Biochemist: What are we starting from? I have these two sequences.

The target, a bacterial antitoxin protein with an Xre/MbcA/ParS-like toxin-binding domain: MPVATEQKVRALADDLRSQRRLAELLGVNPAQVSRWLRGQGIDEVNAARVEVLELVMSQLLRLYPSDLALRWLEGVNPHLGDRRPVDLIRCGRAAEVLDAIAAERTAALV

The starting design, a 67-residue minibinder: MTKEERIKELEEQLKQMDKEGKTGTKEEKALVNLIKFSIADEKLDAKKMKKYVKKAKKLLEEIEAAN

Structure prediction before any mutation:
Amino acid sequence: MPVATEQKVRALADDLRSQRRLAELLGVNPAQVSRWLRGQGIDEVNAARVEVLELVMSQLLRLYPSDLALRWLEGVNPHLGDRRPVDLIRCGRAAEVLDAIAAERTAALV
Amino acid sequence: MTKEERIKELEEQLKQMDKEGKTGTKEEKALVNLIKFSIADEKLDAKKMKKYVKKAKKLLEEIEAAN
């Protein structure tokens, strides 16, 4: 069993303030998230998607406190052509979201 | 956009980055691995998904450790 996967799911739900929001971002039923948190095994595809979402959150939380990070995820973003980061994550486009976070970091250094 | 069109778009992005020499820095290598992750995800290839996200995470951690 991957030691960190259940802990990562719990940490993500805490960062997102909602198991339901986490389920939406992963494209799964909220009951599935609840089952993972009760120690039922996570399939490898969803485990890999959890890893990418954890990476997104870790990079974003290096720039912003958690309340601002959540607002950033839900806000319209010009780096993404006025799309919302949460909508891109739901569509399996987290790489674009990570690129947008990198652009935010560069702008912060100016 | 279909799965096949998405895969083709992502593969072209990788080809263009390689052609332009935009694959040498750790930041660029992390992006390459994340694009490869997205291709693997379209194919539901969990083994490759796991490989590429791990590589991207390691590269980003090394960047942060250097700062």

Where do they meet?

Structural biologist: On a mostly helical surface. The target offers a nonpolar strip of Val45, Ala48, Val52, Leu55, Ala95 and Leu98, bordered by charged residues such as Arg49, Glu51, Glu54 and Arg93. The binder's second and third helices lie against it. Every structure and outcome here is computed, with no affinity measured. Each variant is compared with the parent, the best design so far.

Biochemist: What does Lys57Val do in the binder's third helix?

Structural biologist: It is predicted to impair binding. Lysine forms salt bridges with target Glu51 and Glu54 and a hydrogen bond to the Glu51 backbone. Valine keeps only the packing against target Leu55. Those losses apparently outweigh relief from the like charge of target Lys8.

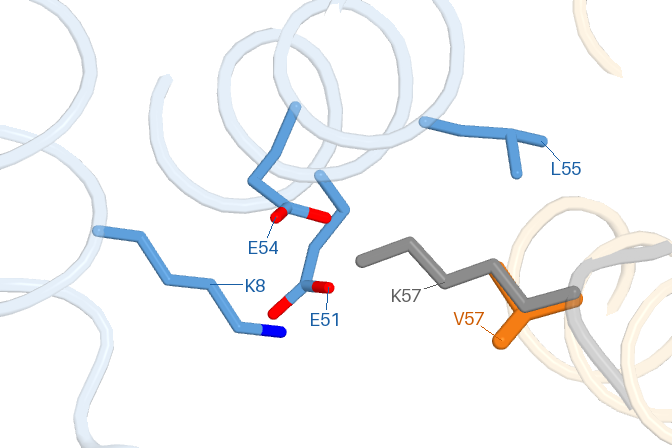
Lys57Val beside target Lys8, Glu51, Glu54 and Leu55, with the old side chain gray, the new one orange and target residues blue. Only one of the repeated predictions is pictured each time, with dashes for its possible hydrogen bonds; the description keeps to bonds found in a majority of the models.

Biochemist: And Val53Asn, one turn earlier?

Structural biologist: Predicted affinity falls sharply. Both side chains touch target Glu51 and Val52, but asparagine puts a polar amide against a nonpolar surface, probably at a cost in desolvation. Binder Lys57 also loses its backbone hydrogen bond.

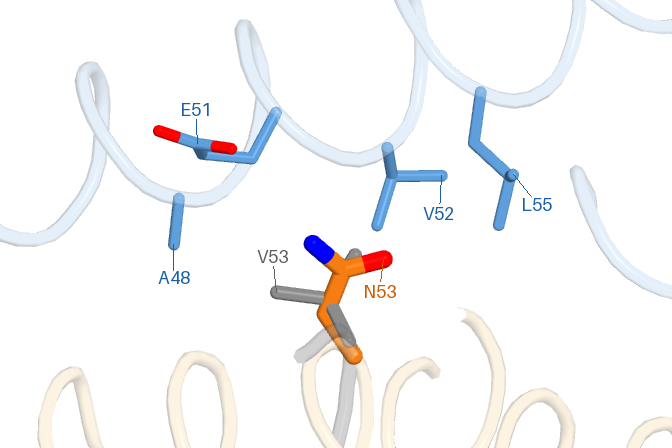
Val53Asn with target Ala48, Glu51, Val52 and Leu55.

Biochemist: What about reversing a charge with Lys58Glu?

Structural biologist: That is predicted to improve binding, and this variant becomes the parent. Neither residue makes steady contact with the target, so contacts don't explain the gain. An effect on the binder's own helix or overall charge is conceivable.

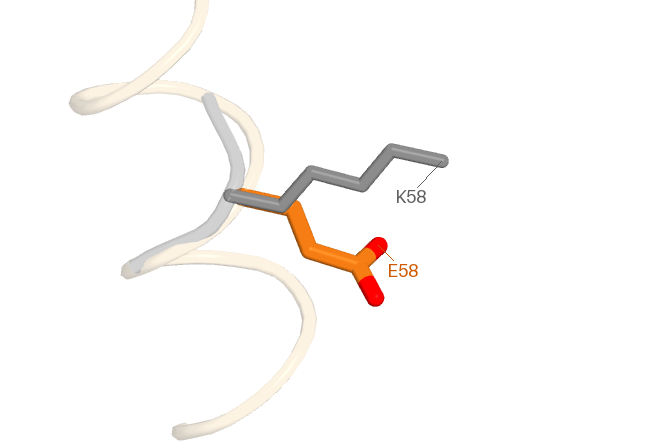
Lys58Glu, with no target residue close enough to draw.

Biochemist: How does Phe37Asn fare in the second helix?

Structural biologist: It is computed to be highly unfavorable. The ring packs against target Ala48 and Val52, whereas the asparagine variant has no reliably placed complex. That suggests the ring is a hydrophobic anchor.

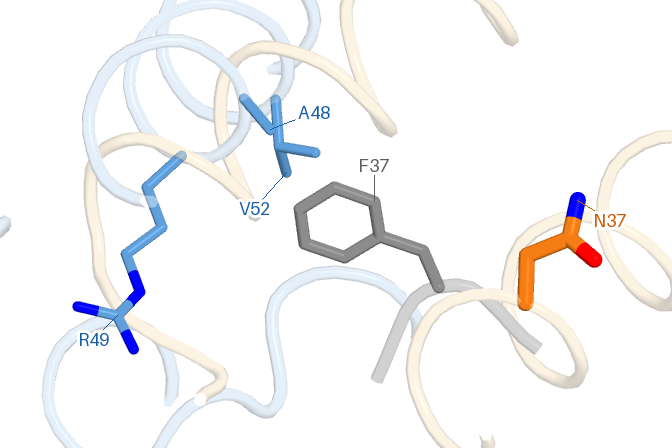
Phe37Asn laid onto the parent's pose, with target Ala48, Arg49 and Val52.

Biochemist: Suppose we add one carbon with Val53Ile?

Structural biologist: Predicted affinity decreases. Isoleucine touches the same target residues, Glu51 and Val52, while binder Leu60 loses contact with target Gln59. The extra bulk may nudge the helix out of place.

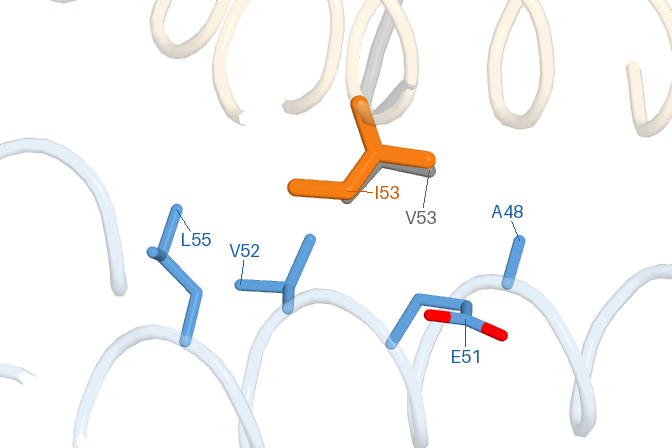
Val53Ile with target Ala48, Glu51, Val52 and Leu55.

Biochemist: What happens with Asp41Ile?

Structural biologist: It is predicted to impair binding severely. The aspartate, on the second helix, forms a salt bridge with target Arg49. Isoleucine cannot pair with that charge, which may be why the binder's placement becomes uncertain.

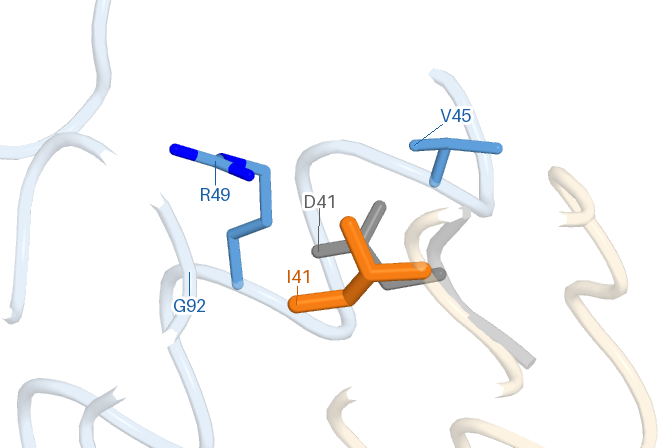
Asp41Ile near target Val45, Arg49 and Gly92.

Biochemist: And Ile35Ala, on the same helix?

Structural biologist: It is computed to be unfavorable. Both residues only graze target Ala95, so the interface offers little explanation. Isoleucine may instead support the binder's own fold.

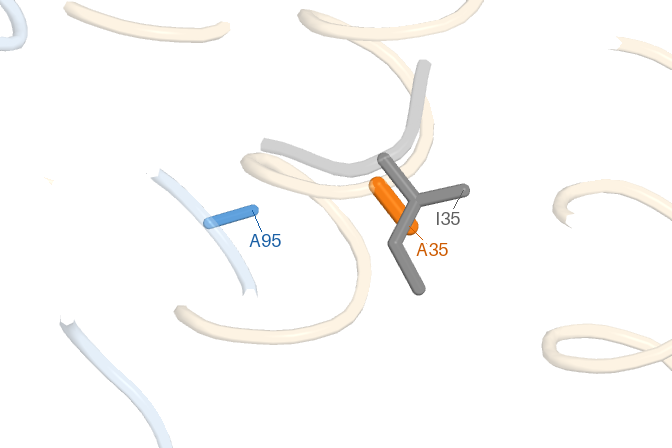
Ile35Ala near target Ala95.

Biochemist: What about Leu44Val, in the loop between those helices?

Structural biologist: Predicted affinity is essentially unchanged, so the parent stays. Leucine brushes target Val45 and Arg49, while valine packs against Val45. Either nonpolar side chain seems adequate at this edge.

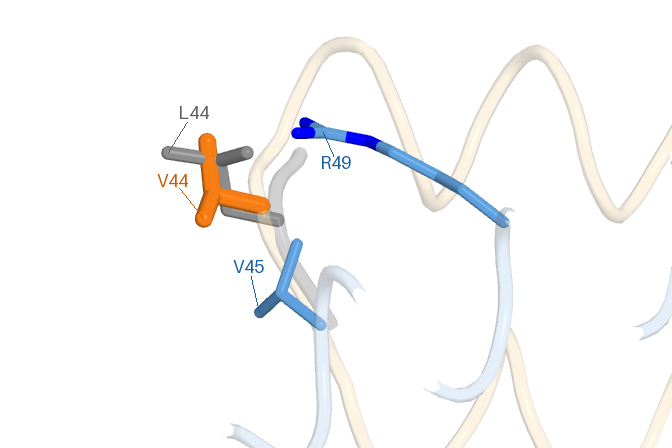
Leu44Val with target Val45 and Arg49.

Biochemist: What does a positive charge do in Val53Lys?

Structural biologist: It is predicted to impair binding. The new lysine keeps valine's packing partners and gains a salt bridge with target Glu51, but binder Lys57 loses all its contacts with that glutamate. The two lysines seem to compete for one partner.

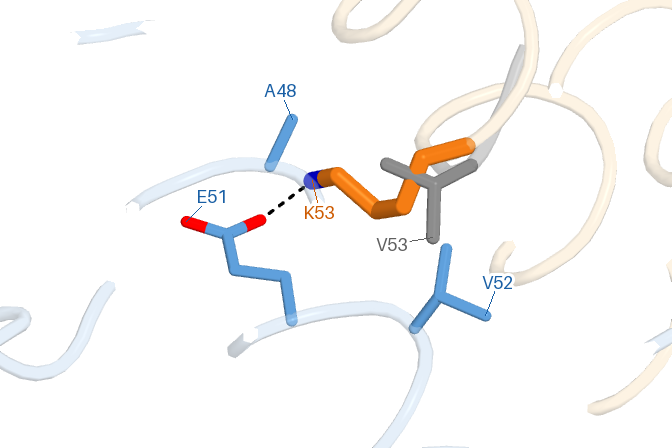
Val53Lys with target Ala48, Glu51 and Val52.

Biochemist: How about Leu34Met in the second helix?

Structural biologist: It is computed to be about neutral, and we keep the parent. Leucine packs against target Leu55, Ala95 and Leu98. Methionine trades Leu55 for Val52 and retains the others, so a flexible nonpolar chain of similar size appears to serve equally well.

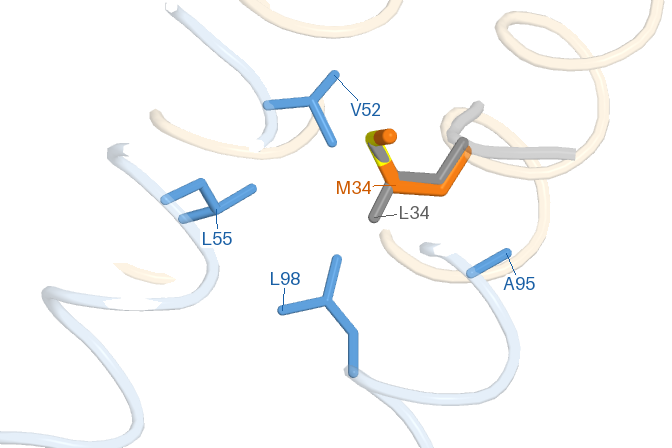
Leu34Met among target Val52, Leu55, Ala95 and Leu98.

Biochemist: And Leu34Ala?

Structural biologist: Predicted affinity falls. Of leucine's three partners, alanine reaches only target Leu98, and the binder adopts a different pose. A methyl group is probably too small to fill this hydrophobic patch.

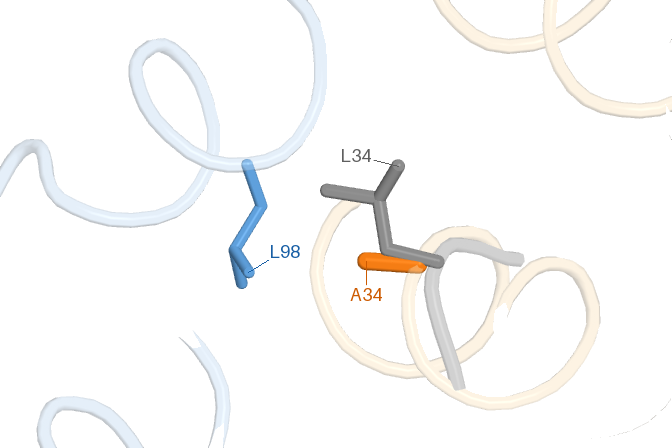
Leu34Ala near target Leu98, with the old binder laid onto the new pose.

Biochemist: What does Phe37Met do?

Structural biologist: Predicted affinity decreases steeply. Methionine keeps the contact with target Val52 but loses Ala48, which binder Lys50 now touches. Binder Lys57 also loses its packing and hydrogen bond with target Glu51. Taken with the asparagine variant, this suggests the ring's broad shape matters as well as its hydrophobicity.

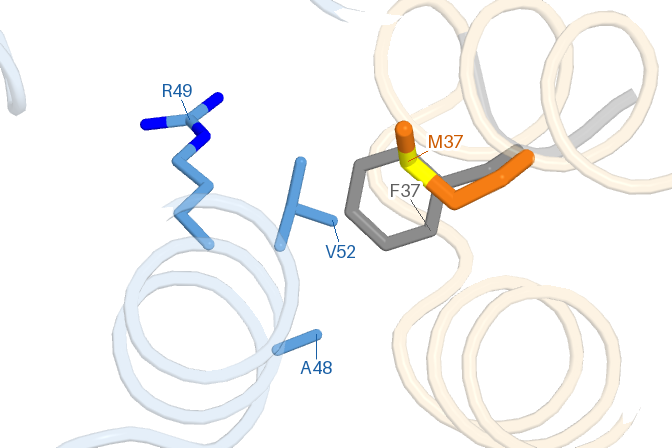
Phe37Met with target Ala48, Arg49 and Val52.

Biochemist: What about Arg6Ile, in the first helix?

Structural biologist: Predicted affinity holds about level, and the parent remains. Arginine lies against target Arg93, two positive charges together, while isoleucine makes no steady contact. Any relief from repulsion may be offset by lost packing, including that of binder Leu60 against target Gln59.

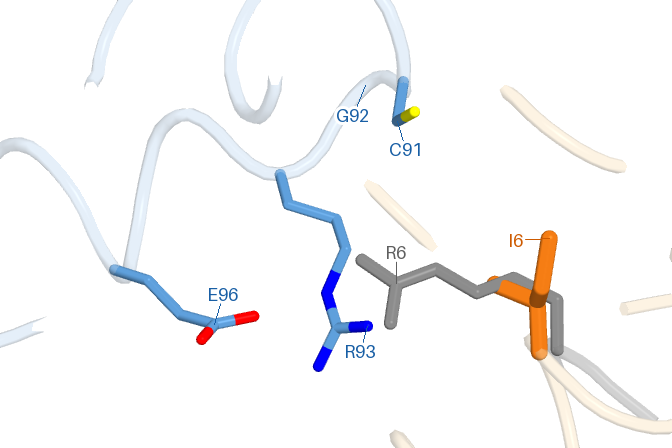
Arg6Ile near target Cys91, Gly92, Arg93 and Glu96.

Biochemist: And an aromatic ring with Lys57Phe?

Structural biologist: That is computed to be unfavorable. Like valine, phenylalanine packs against target Leu55 but gives up the salt bridges to Glu51 and Glu54 and the backbone hydrogen bond. Nonpolar residues of either size seem unable to replace lysine's amino group.

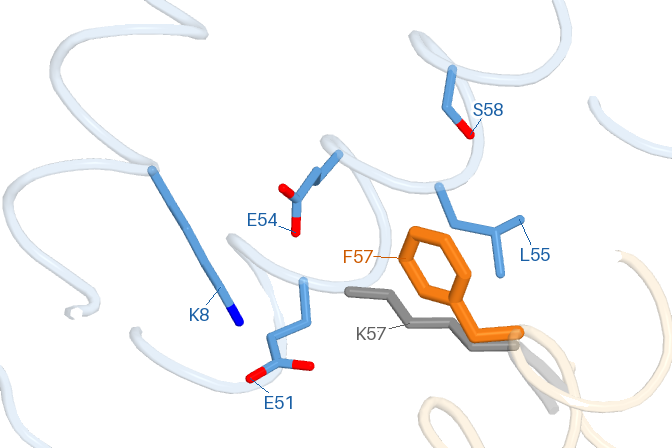
Lys57Phe with target Lys8, Glu51, Glu54 and Leu55.

Biochemist: How does Met49Trp fare, early in the third helix?

Structural biologist: Predicted affinity falls a long way. Methionine rests against target Val45 and Ala48, but with tryptophan no dependable binding pose emerges. The rigid indole is probably too bulky for a spot that a slender chain fits.

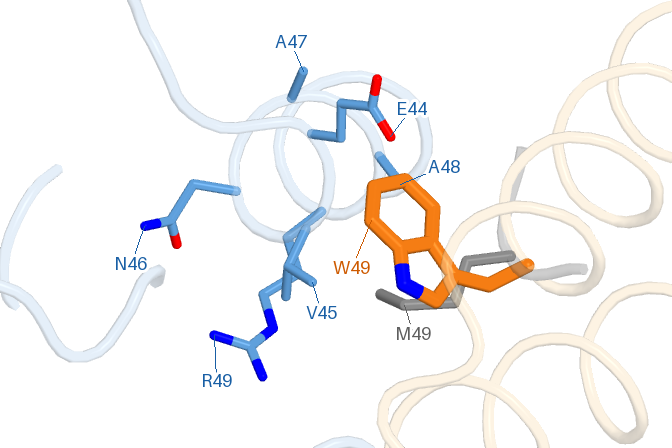
Met49Trp laid onto the parent's pose, near target Glu44, Val45, Ala48 and Arg49.

Biochemist: What about Val53Phe?

Structural biologist: It is predicted to impair binding. The ring adds target Leu55 to valine's partners, and binder Leu44 now packs against target Val45. However, binder Lys57 loses its hold on target Glu51. The larger side chain seems to gain contacts at its neighbor's expense.

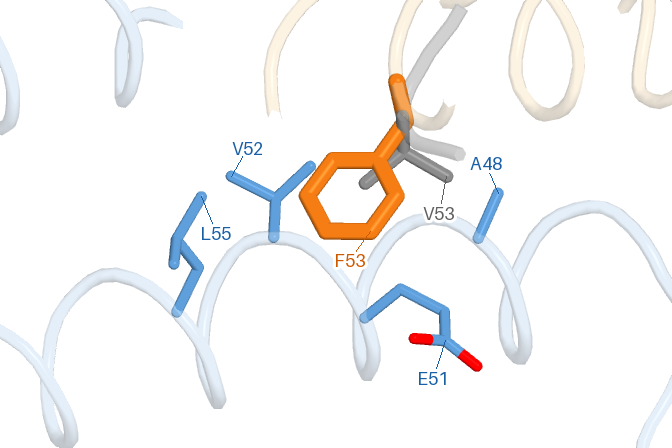
Val53Phe with target Ala48, Glu51, Val52 and Leu55.

Biochemist: And Ala56Phe, on that same helix?

Structural biologist: It is computed to be strongly unfavorable. Alanine only skims target Leu55, whereas phenylalanine packs against Leu55 and Leu98, and binder Glu64 gains a salt bridge to target Arg105. But binder Lys57 loses its bridge to target Glu54, along with its packing and hydrogen bond at Glu51. The ring may act as a wedge.

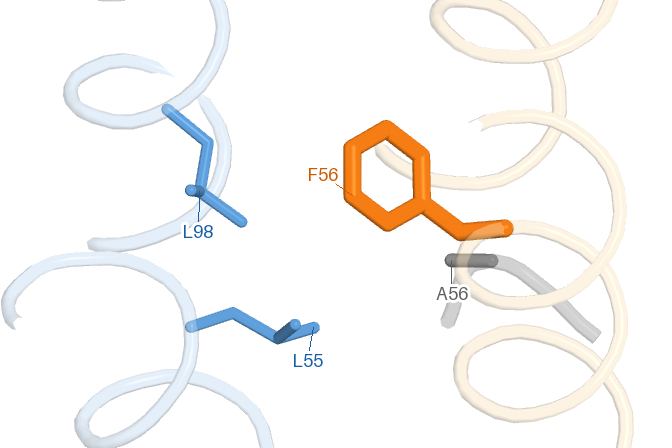
Ala56Phe with target Leu55 and Leu98.

Biochemist: What does Arg6Lys do?

Structural biologist: Predicted affinity rises, making this the new parent, with Glu58 retained. Lysine leaves arginine's position against target Arg93 and just brushes Cys91. Less repulsion may help, but isoleucine also avoids that pairing without a gain. Keeping a long, charged side chain could matter too, though the contacts don't settle it.

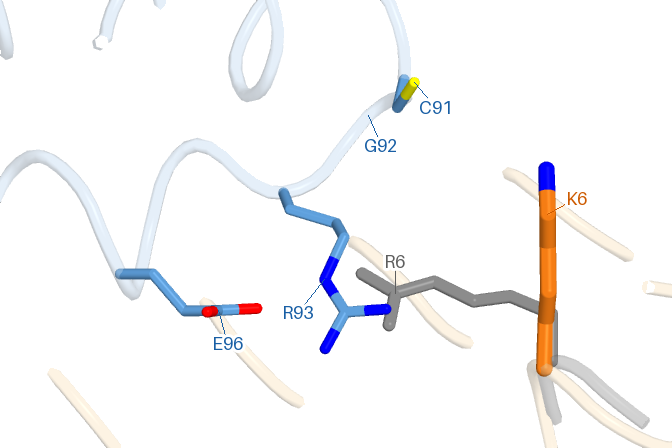
Arg6Lys near target Cys91, Gly92, Arg93 and Glu96.

Biochemist: And Leu34Tyr?

Structural biologist: Predicted affinity decreases greatly. Tyrosine touches the same target residues as leucine, Leu55, Ala95 and Leu98. Yet binder Phe37 loses contact with target Arg49, and binder Lys57 loses its packing and hydrogen bond with target Glu51. A bulky ring with a polar tip probably fits this patch poorly and shifts the helices.

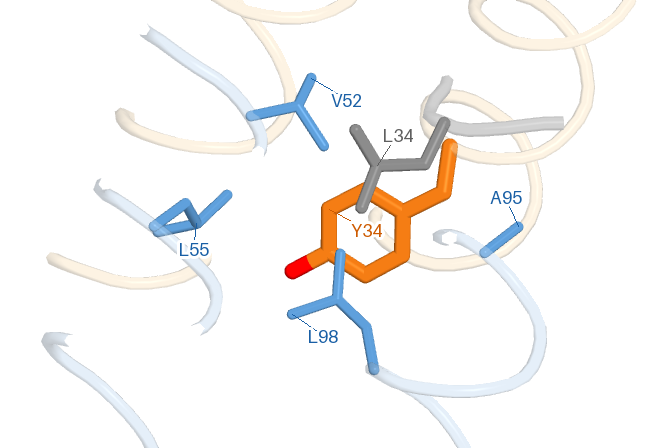
Leu34Tyr among target Val52, Leu55, Ala95 and Leu98.

Biochemist: Which design comes out best overall?

Structural biologist: The one carrying Lys58Glu and Arg6Lys. It is predicted to bind far better than the starting design, with a confidently modelled interface.

Its sequence is: MTKEEKIKELEEQLKQMDKEGKTGTKEEKALVNLIKFSIADEKLDAKKMKKYVKKAKELLEEIEAAN

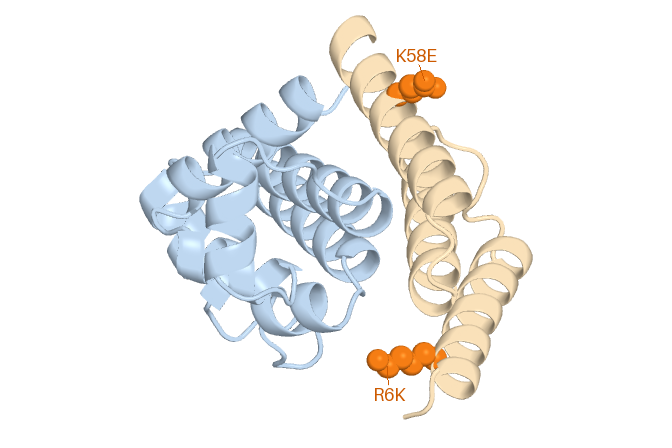
The final complex, with the target pale blue, the binder pale orange and the side chains that differ from the start as orange spheres.

Biochemist: So what does this target want from a binder?

Structural biologist: The predictions favor closely fitted nonpolar residues along the target's strip. On the binder, that means leucine or methionine at 34, phenylalanine at 37, methionine at 49, valine at 53 and a small residue at 56. Around them, they favor complementary charges: binder Asp41 against target Arg49, and binder Lys57 against target Glu51 and Glu54. The final model also pairs binder Glu9, Glu27 and Glu64 with target Arg93, Arg105 and Arg62, respectively, though no edit tests those bridges.

Away from the center, the predictions favor Lys6, Glu58 and Ile35 on the binder, for less certain reasons. They disfavor shrinking or replacing the anchors at 34 and 37 with very different shapes, putting polar or larger residues at 53, and introducing rings at 34, 49 or 56. Above all, avoid adding contacts at the cost of the charge pairs already in place.